# Mutating a nanobody against a halobacterial nucleotidyl transferase domain protein

The target, a polymerase nucleotidyl transferase domain-containing protein from Halobacteria: MSEKSKQGINVCISLHPDSDERVFRLEAADDIARILVDAHDSEFTIRDLVNETGYSRSTVWRAVDFLANIGIAHVRETPQRNYVKIDPEHLQKDDPILAIAQSEYREPIRAFIRRVRSTLADEPAVDDLLGILVFGSVARGEADRKSDIDIFVIIDGDRTTARRRISQVAANLEEQPFDGDRYTFEPFVETPESATRAGEKLYEIFRGGITVYGTERFHEVRKKVMASER

The starting nanobody: DVQLVESGGGLVQAGGSLRLSCAASGFTFSDYIMYWGRQAPGKGREWVSGINTDSGRIAYASSVKGRFTISRDNAKNTLYLQMNNLKPEDTALYYCARRGAIIDGRRKYYWGQGTQVTVSS

In silico complex, binder last:
Amino acid sequence: MSEKSKQGINVCISLHPDSDERVFRLEAADDIARILVDAHDSEFTIRDLVNETGYSRSTVWRAVDFLANIGIAHVRETPQRNYVKIDPEHLQKDDPILAIAQSEYREPIRAFIRRVRSTLADEPAVDDLLGILVFGSVARGEADRKSDIDIFVIIDGDRTTARRRISQVAANLEEQPFDGDRYTFEPFVETPESATRAGEKLYEIFRGGITVYGTERFHEVRKKVMASER
Amino acid sequence: DVQLVESGGGLVQAGGSLRLSCAASGFTFSDYIMYWGRQAPGKGREWVSGINTDSGRIAYASSVKGRFTISRDNAKNTLYLQMNNLKPEDTALYYCARRGAIIDGRRKYYWGQGTQVTVSS
Repeated sequence: MSEKSKQGINVCISLHPDSDERVFRLEAADDIARILVDAHDSEFTIRDLVNETGYSRSTVWRAVDFLANIGIAHVRETPQRNYVKIDPEHLQKDDPILAIAQSEYREPIRAFIRRVRSTLADEPAVDDLLGILVFGSVARGEADRKSDIDIFVIIDGDRTTARRRISQVAANLEEQPFDGDRYTFEPFVETPESATRAGEKLYEIFRGGITVYGTERFHEVRKKVMASER
Repeated sequence: DVQLVESGGGLVQAGGSLRLSCAASGFTFSDYIMYWGRQAPGKGREWVSGINTDSGRIAYASSVKGRFTISRDNAKNTLYLQMNNLKPEDTALYYCARRGAIIDGRRKYYWGQGTQVTVSS
């Protein structure tokens, strides 16, 4: 990575930090993921990726489809061709966790984000994780040892299933110490439709909350909720 | 090319059973979450059931839970739907789908052409 890339951008897909292990079952997927990360501001056609990797067109297409299916790559369709780039939700210019003033809550919240993302990626009843927002005393920097970590989660899919899976993640993390301490998570789970319908009731949560994982659809929901307080 | 070919549909009396199959080719079947969906004439598409890559997670629409069973055989690249206690409202074109990429913020799916199920009263 160039020094400029390291200073301004956090890359969410460090899948081979210090390992020779293959992360993906398809060799081309590893190579393509590296190209997309290295050139995160650029889009590539399938022909571009063929030229860069030397794999056949069919191999490149399968690898791109796989990377897009697991959420690492983003594909923009046009009538003529598809353009491929790294998924921008996996790129962070600044680490949003650093907005959490009390540093002891940062790693527990990172762990929550990681486990929710991996758990929901494998859940057939949930199409996408749209956003995660911390609110309450942790977001205000006023938490004490009795405080819950209040977390608001927006998903696309079956809310009941998502609540169950996320509650299991929270319960498992409560058993894990972080630098010698244990933390209690209080997750709240909505869909874009249910969050928008609740609108004004959620205004203070979104106004005072810290987005720690976001997508464009999450930001659209936030805008709608914020507009409901007139 | 991704291909999904459904079979096993037909005419059945209410209370009966059918087993649908979906033969998959053109991709590594075991790497993908798979779904069944259906569309009754003049109505929109309805999600029916989904199964993750190793069958460890399975989900059903409330209208079919307890009556339908999704399964997969990764060695045969085949997805199944066992449908028991069929009702006239189950009459639809049934199709399998592979979960695709998120494109422009929306999940895309690759669909088969479907197999007709008709339940007579």

The site centres on target residues Ala121 to Asp128, an acidic stretch with Pro124 in its loop, and includes target Arg165 and Arg217. Numbering is sequential along each chain, and residues belong to the nanobody unless marked as the target's. All structures and binding outcomes here come from computation, not experiment.

## p.Ser30Ile/p.Ile102Tyr

Q: What do larger side chains in CDR1 and CDR3 do?

A: They are predicted to weaken binding. Position 30 has no steady contact either way, and Tyr102 rests against target Asp128 as isoleucine does. Asn52 loses its packing against target Pro124 while Arg99 gains a hydrogen bond, leaving the cause unclear. The starting nanobody remains the working design.

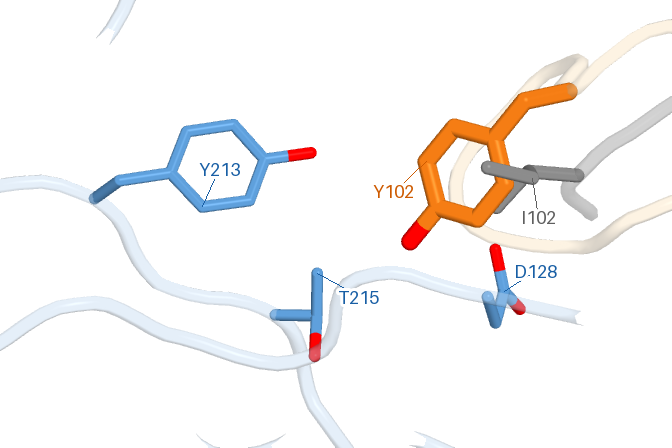
p.Ile102Tyr overlaid in the new pose, with the old side chain gray, the new one orange, and target Asp128, Tyr213 and Thr215 blue. Dashes in these pictures mark polar contacts in a single prediction; the description keeps to bonds found in a majority of the models.

## p.Lys108Thr

Q: Does removing a positive charge from CDR3 matter?

A: The mutant scores above the working design and replaces it. Neither residue steadily touches the target, and Asp54 now lies near the like-charged target Asp122, so the contacts do not explain the gain.

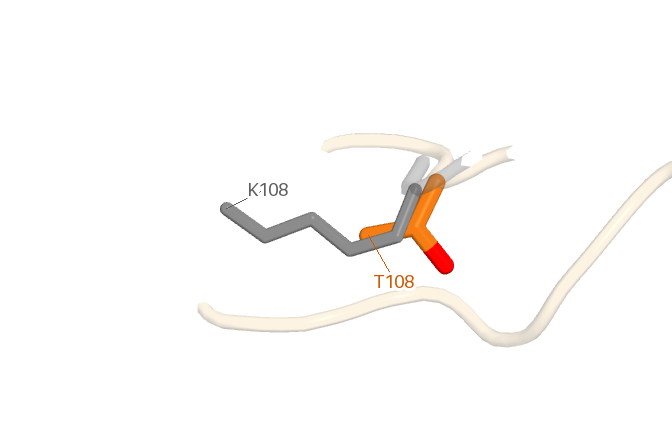
p.Lys108Thr, with no target residue close enough to draw.

## p.Ile33His/p.Arg57Tyr

Q: How do two aromatic rings fare here?

A: They are predicted to be very damaging. Ile33 and Arg57 both lie against target Pro124 in the working design, whereas the mutant cannot be placed reliably. Rigid rings may fit poorly around that proline, though either mutation could be responsible.

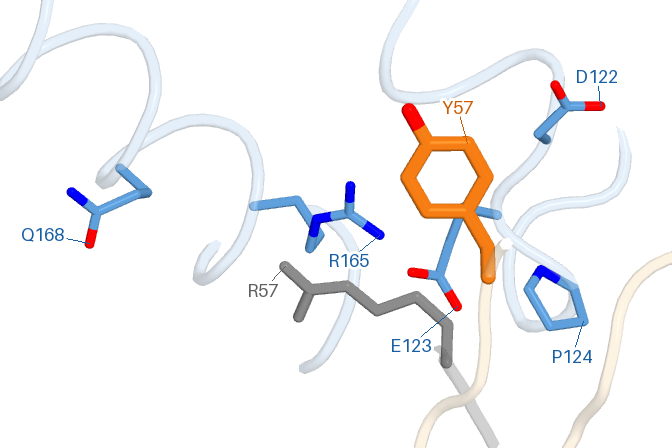
p.Arg57Tyr with target Asp122, Glu123, Pro124 and Arg165.

## p.Asn52His

Q: Can histidine stand in for this CDR2 asparagine?

A: Histidine is predicted to weaken binding greatly. Asn52 hydrogen-bonds to target Asp122 and nestles against it and target Pro124. The mutant has no convincing pose, suggesting that the larger ring cannot reproduce the amide's fit.

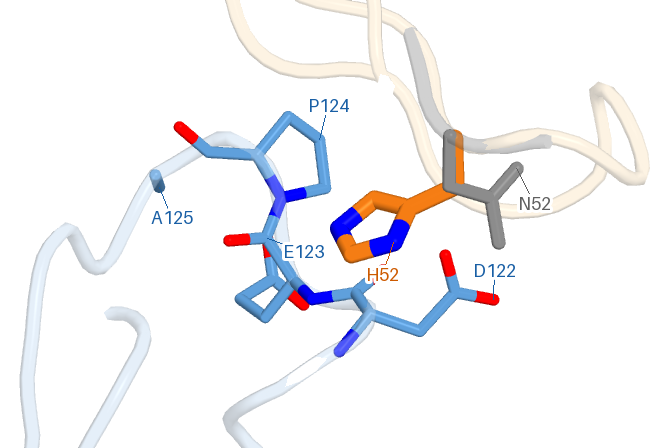
p.Asn52His laid onto the earlier pose, with target Asp122 through Ala125.

## p.Gly56Thr/p.Ala101Pro

Q: What if two loops receive less flexible residues?

A: The pair is predicted to be advantageous and is carried forward. Neither position makes a lasting contact before or after. Replacing glycine and adding proline both restrict the backbone, which might steady the loops for binding.

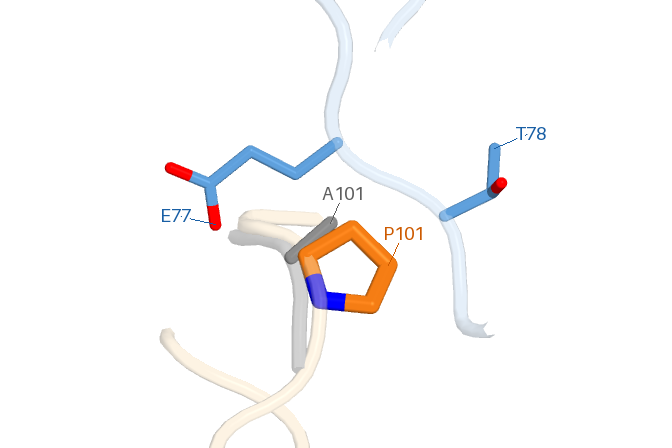
p.Ala101Pro overlaid in the new pose, with target Glu77 and Thr78.

## p.Asp104Glu/p.Thr108Lys

Q: What follows from lengthening an acid and restoring Lys108?

A: The mutations are predicted to be harmless, but are not kept. Both positions remain without steady contacts. The earlier advantage of Thr108 may depend on its surroundings.

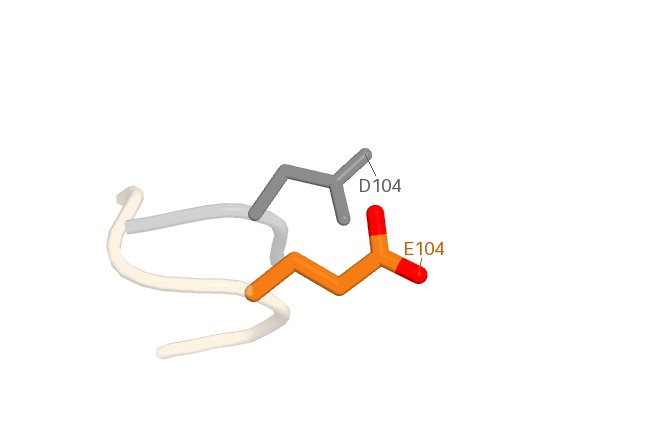
p.Asp104Glu, with no target residue within drawing range.

## p.Ile102Val/p.Arg106Lys

Q: Do two conservative CDR3 mutations register?

A: They score about level with the working design, which stays. Val102 only grazes target Asp127 and Asp128. Arg106 lies against target Arg217 despite their shared charge, while Lys106 makes no steady contact. Lost packing and relieved repulsion may cancel.

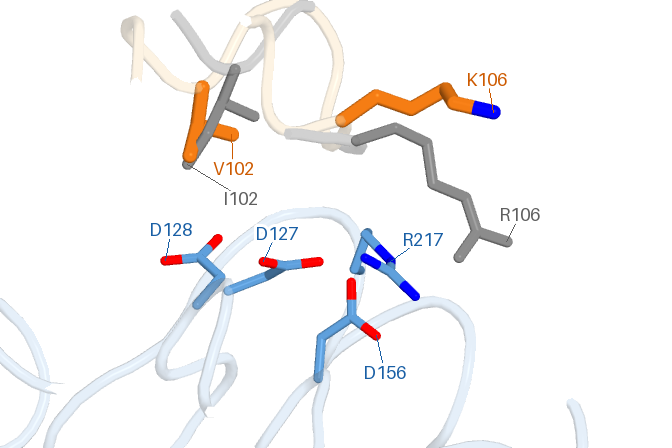
p.Ile102Val/p.Arg106Lys with target Asp127, Asp128, Asp156 and Arg217.

## p.Thr56Ser/p.Thr108Lys

Q: What happens when both new threonines are replaced?

A: This is predicted to be tolerated, without gain, so the threonines stay. The pose moves, but neither position engages the target, and neither threonine appears essential.

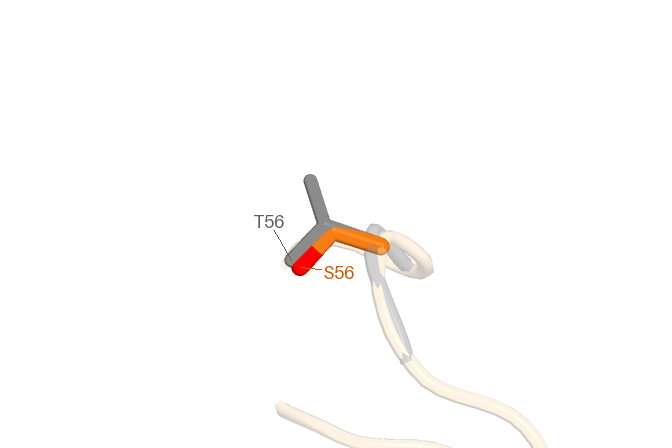
p.Thr56Ser, with no target residue near enough to show.

## p.Tyr32His/p.Asn52Val

Q: How does valine do at 52, alongside histidine at 32?

A: The mutant scores below the working design. In a shifted pose, Val52 still touches target Asp122 and Pro124, but its side chain cannot hydrogen-bond. That loss is a plausible cause, although position 32, without steady contacts in either form, may contribute.

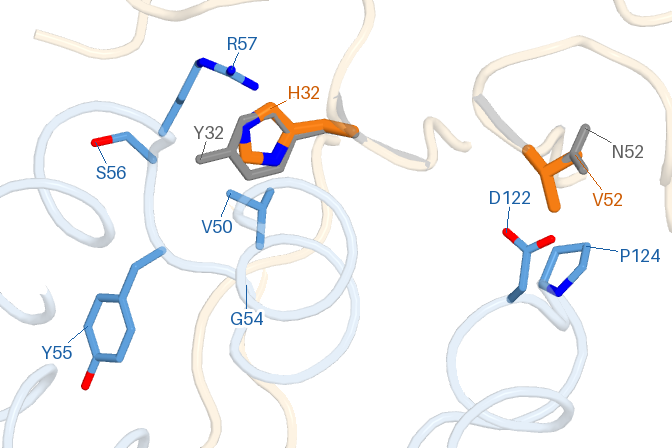
p.Tyr32His/p.Asn52Val overlaid in the new pose, with target residues including Val50, Asp122 and Pro124.

## p.Thr53Pro/p.Arg106Tyr

Q: What about proline in CDR2 with tyrosine in CDR3?

A: Together they are predicted to strengthen binding, and both join the working design. Thr53 by now hydrogen-bonds to target Asp122 through backbone and side chain, whereas Pro53 merely brushes it. Tyr106 keeps the packing against target Arg217 without the like charge. Relieved repulsion may outweigh the lost bonds, or proline may help by stiffening its loop.

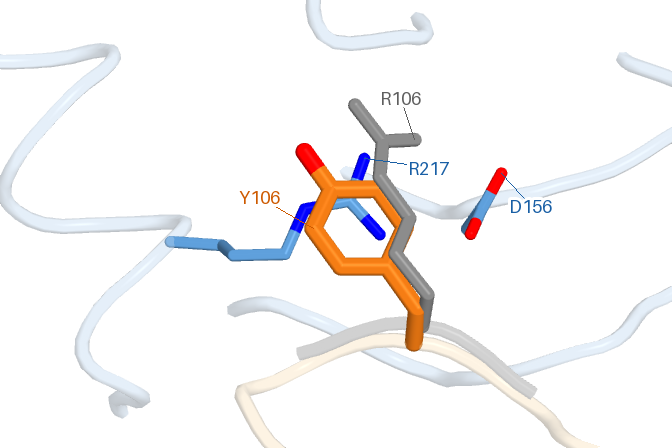
p.Arg106Tyr with target Asp156 and Arg217.

## p.Ile102Tyr/p.Tyr106Arg

Q: What if tyrosine goes to 102 and arginine returns to 106?

A: The mutant scores far below the working design. Tyr102 adds a hydrogen bond to target Asp128, but Arg106 again faces target Arg217. The pose moves, and Arg99, Gly105 and Arg107 each lose a hydrogen bond. Bulk at 102 and renewed repulsion may both unsettle CDR3.

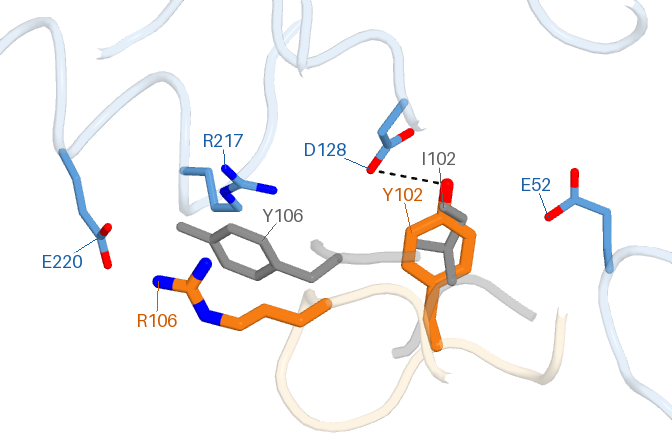
p.Ile102Tyr/p.Tyr106Arg overlaid in the new pose, with target Glu52, Asp128, Arg217 and Glu220.

## p.Gly105Thr/p.Tyr109Arg

Q: How does CDR3 take losing a glycine and gaining an arginine?

A: The pair is predicted to be very harmful. Arg109 forms a salt bridge with target Asp127, the hydrogen-bond partner of Tyr109, but Thr105 loses glycine's backbone bond to target Arg217. The nanobody repositions, and Tyr35 switches its hydrogen bond from target Pro124 to target Val126. New charge pairing apparently cannot offset the rearrangement.

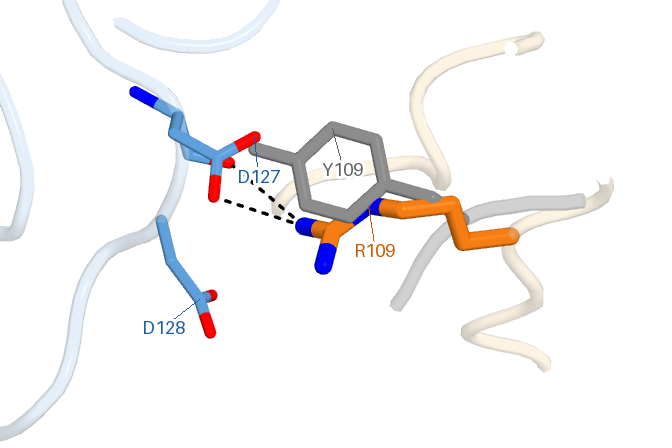
p.Tyr109Arg overlaid in the new pose, with target Asp127 and Asp128.

## p.Tyr106Phe

Q: Does the hydroxyl at 106 matter?

A: Its removal is predicted to be harmless. Phenylalanine lies against target Arg217 as tyrosine does, suggesting that the ring suffices. The working design keeps Tyr106.

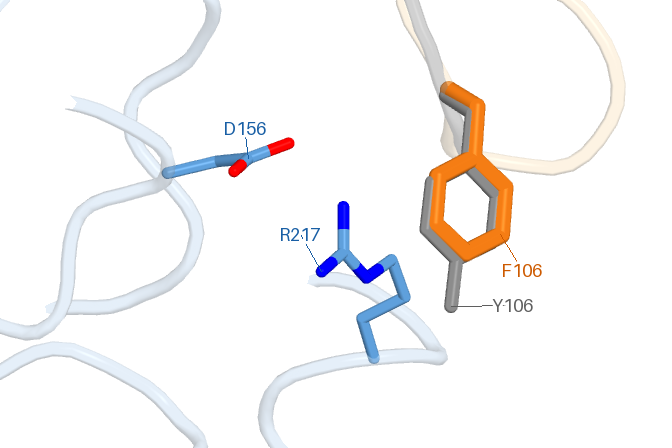
p.Tyr106Phe with target Asp156 and Arg217.

## p.Ile51Ser/p.Ile102Leu

Q: What comes of exchanging two isoleucines?

A: Predicted binding is about unchanged, and neither mutation is kept. Position 51 still skims target Pro124, and Leu102 preserves the packing against target Asp128. Tyr35 loses its hydrogen bond to target Pro124, while Arg57 leaves that proline and forms a possibly compensating salt bridge with target Asp122.

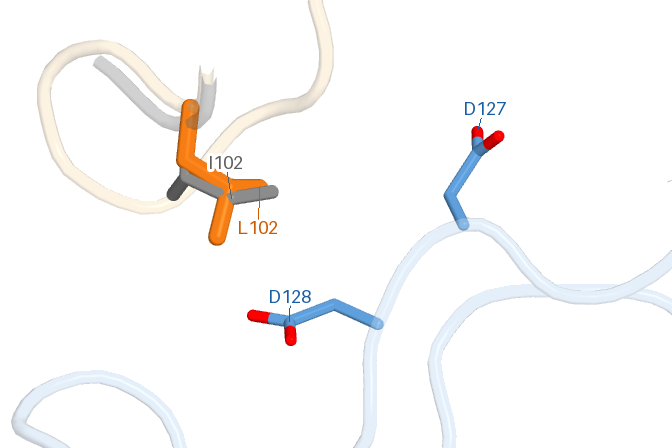
p.Ile102Leu with target Asp127 and Asp128.

## p.Ile33Phe/p.Arg99Tyr

Q: Do aromatic side chains suit positions 33 and 99?

A: Together they are predicted to weaken binding sharply. Ile33 sits against target Asp122 and Pro124, and Arg99 bonds to the backbone of target Ala121, Glu123 and Val126. No reliable pose emerges for the mutant. Tyrosine probably cannot replace that network, and phenylalanine may crowd the loop.

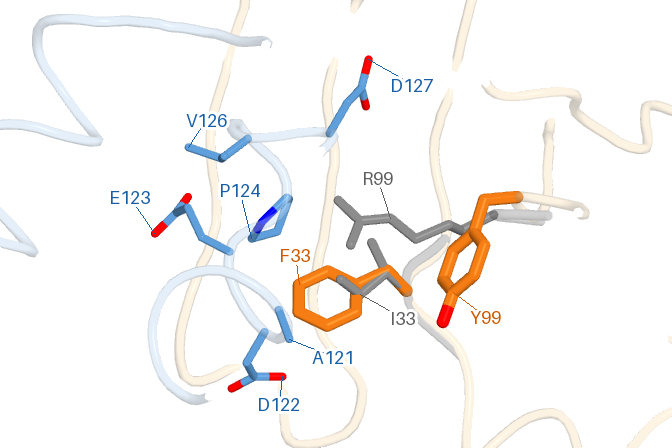
p.Ile33Phe/p.Arg99Tyr laid onto the earlier pose, with target Ala121 through Pro124, Val126 and Asp127.

## p.Arg107Lys

Q: Are arginine and lysine interchangeable at 107?

A: Lysine is predicted to be severely damaging. Arg107 lies along target Asp127 and hydrogen-bonds to its backbone, while the mutant cannot be positioned with confidence. Charge is conserved, so arginine's reach and flat guanidinium group probably matter.

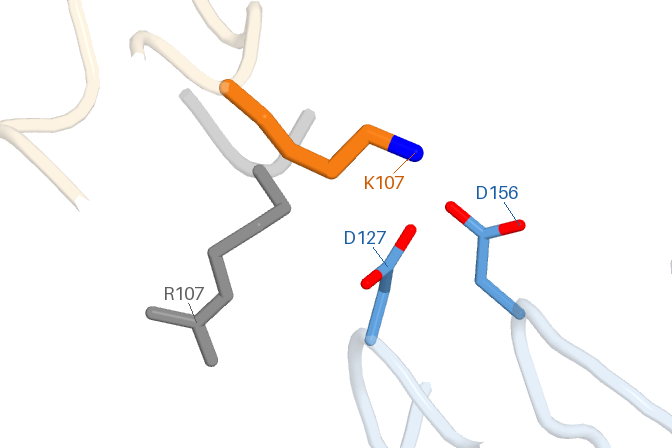
p.Arg107Lys laid onto the earlier pose, with target Asp127 and Asp156.

## The final design and what the target wants

The best design carries p.Thr53Pro/p.Gly56Thr/p.Ala101Pro/p.Arg106Tyr/p.Lys108Thr. It scores far above the start, with a confidently predicted interface.

Its sequence: DVQLVESGGGLVQAGGSLRLSCAASGFTFSDYIMYWGRQAPGKGREWVSGINPDSTRIAYASSVKGRFTISRDNAKNTLYLQMNNLKPEDTALYYCARRGPIIDGYRTYYWGQGTQVTVSS

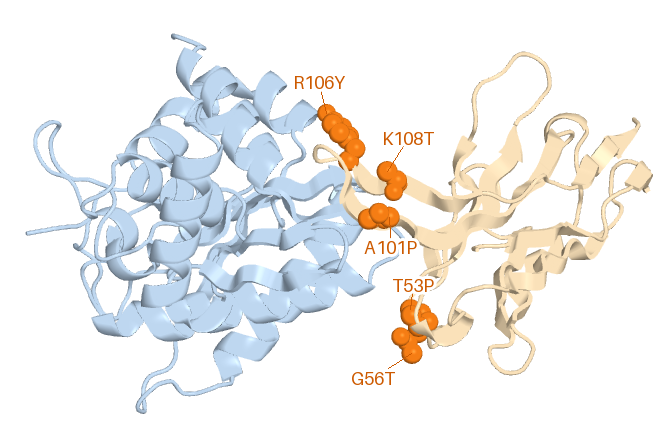
The final complex, with the target pale blue, the nanobody pale orange and the mutated side chains as orange spheres.

The predictions favor keeping Ile33, Tyr35, Asn52 and Arg57 around target Asp122 and Pro124, with a small hydrogen-bonding amide at 52. In CDR3 they favor arginines at 99 and 107 to bond with the target backbone, Tyr109 beside target Asp127, and an aliphatic residue at 102. Beside target Arg217 they favor Gly105 and an uncharged aromatic ring at 106. Loop-stiffening residues may also help, although none is tested alone.

They disfavor histidine at 52 and lysine at 107 and, on the evidence of paired mutations only, rings at 33 or 102 and arginine facing target Arg217.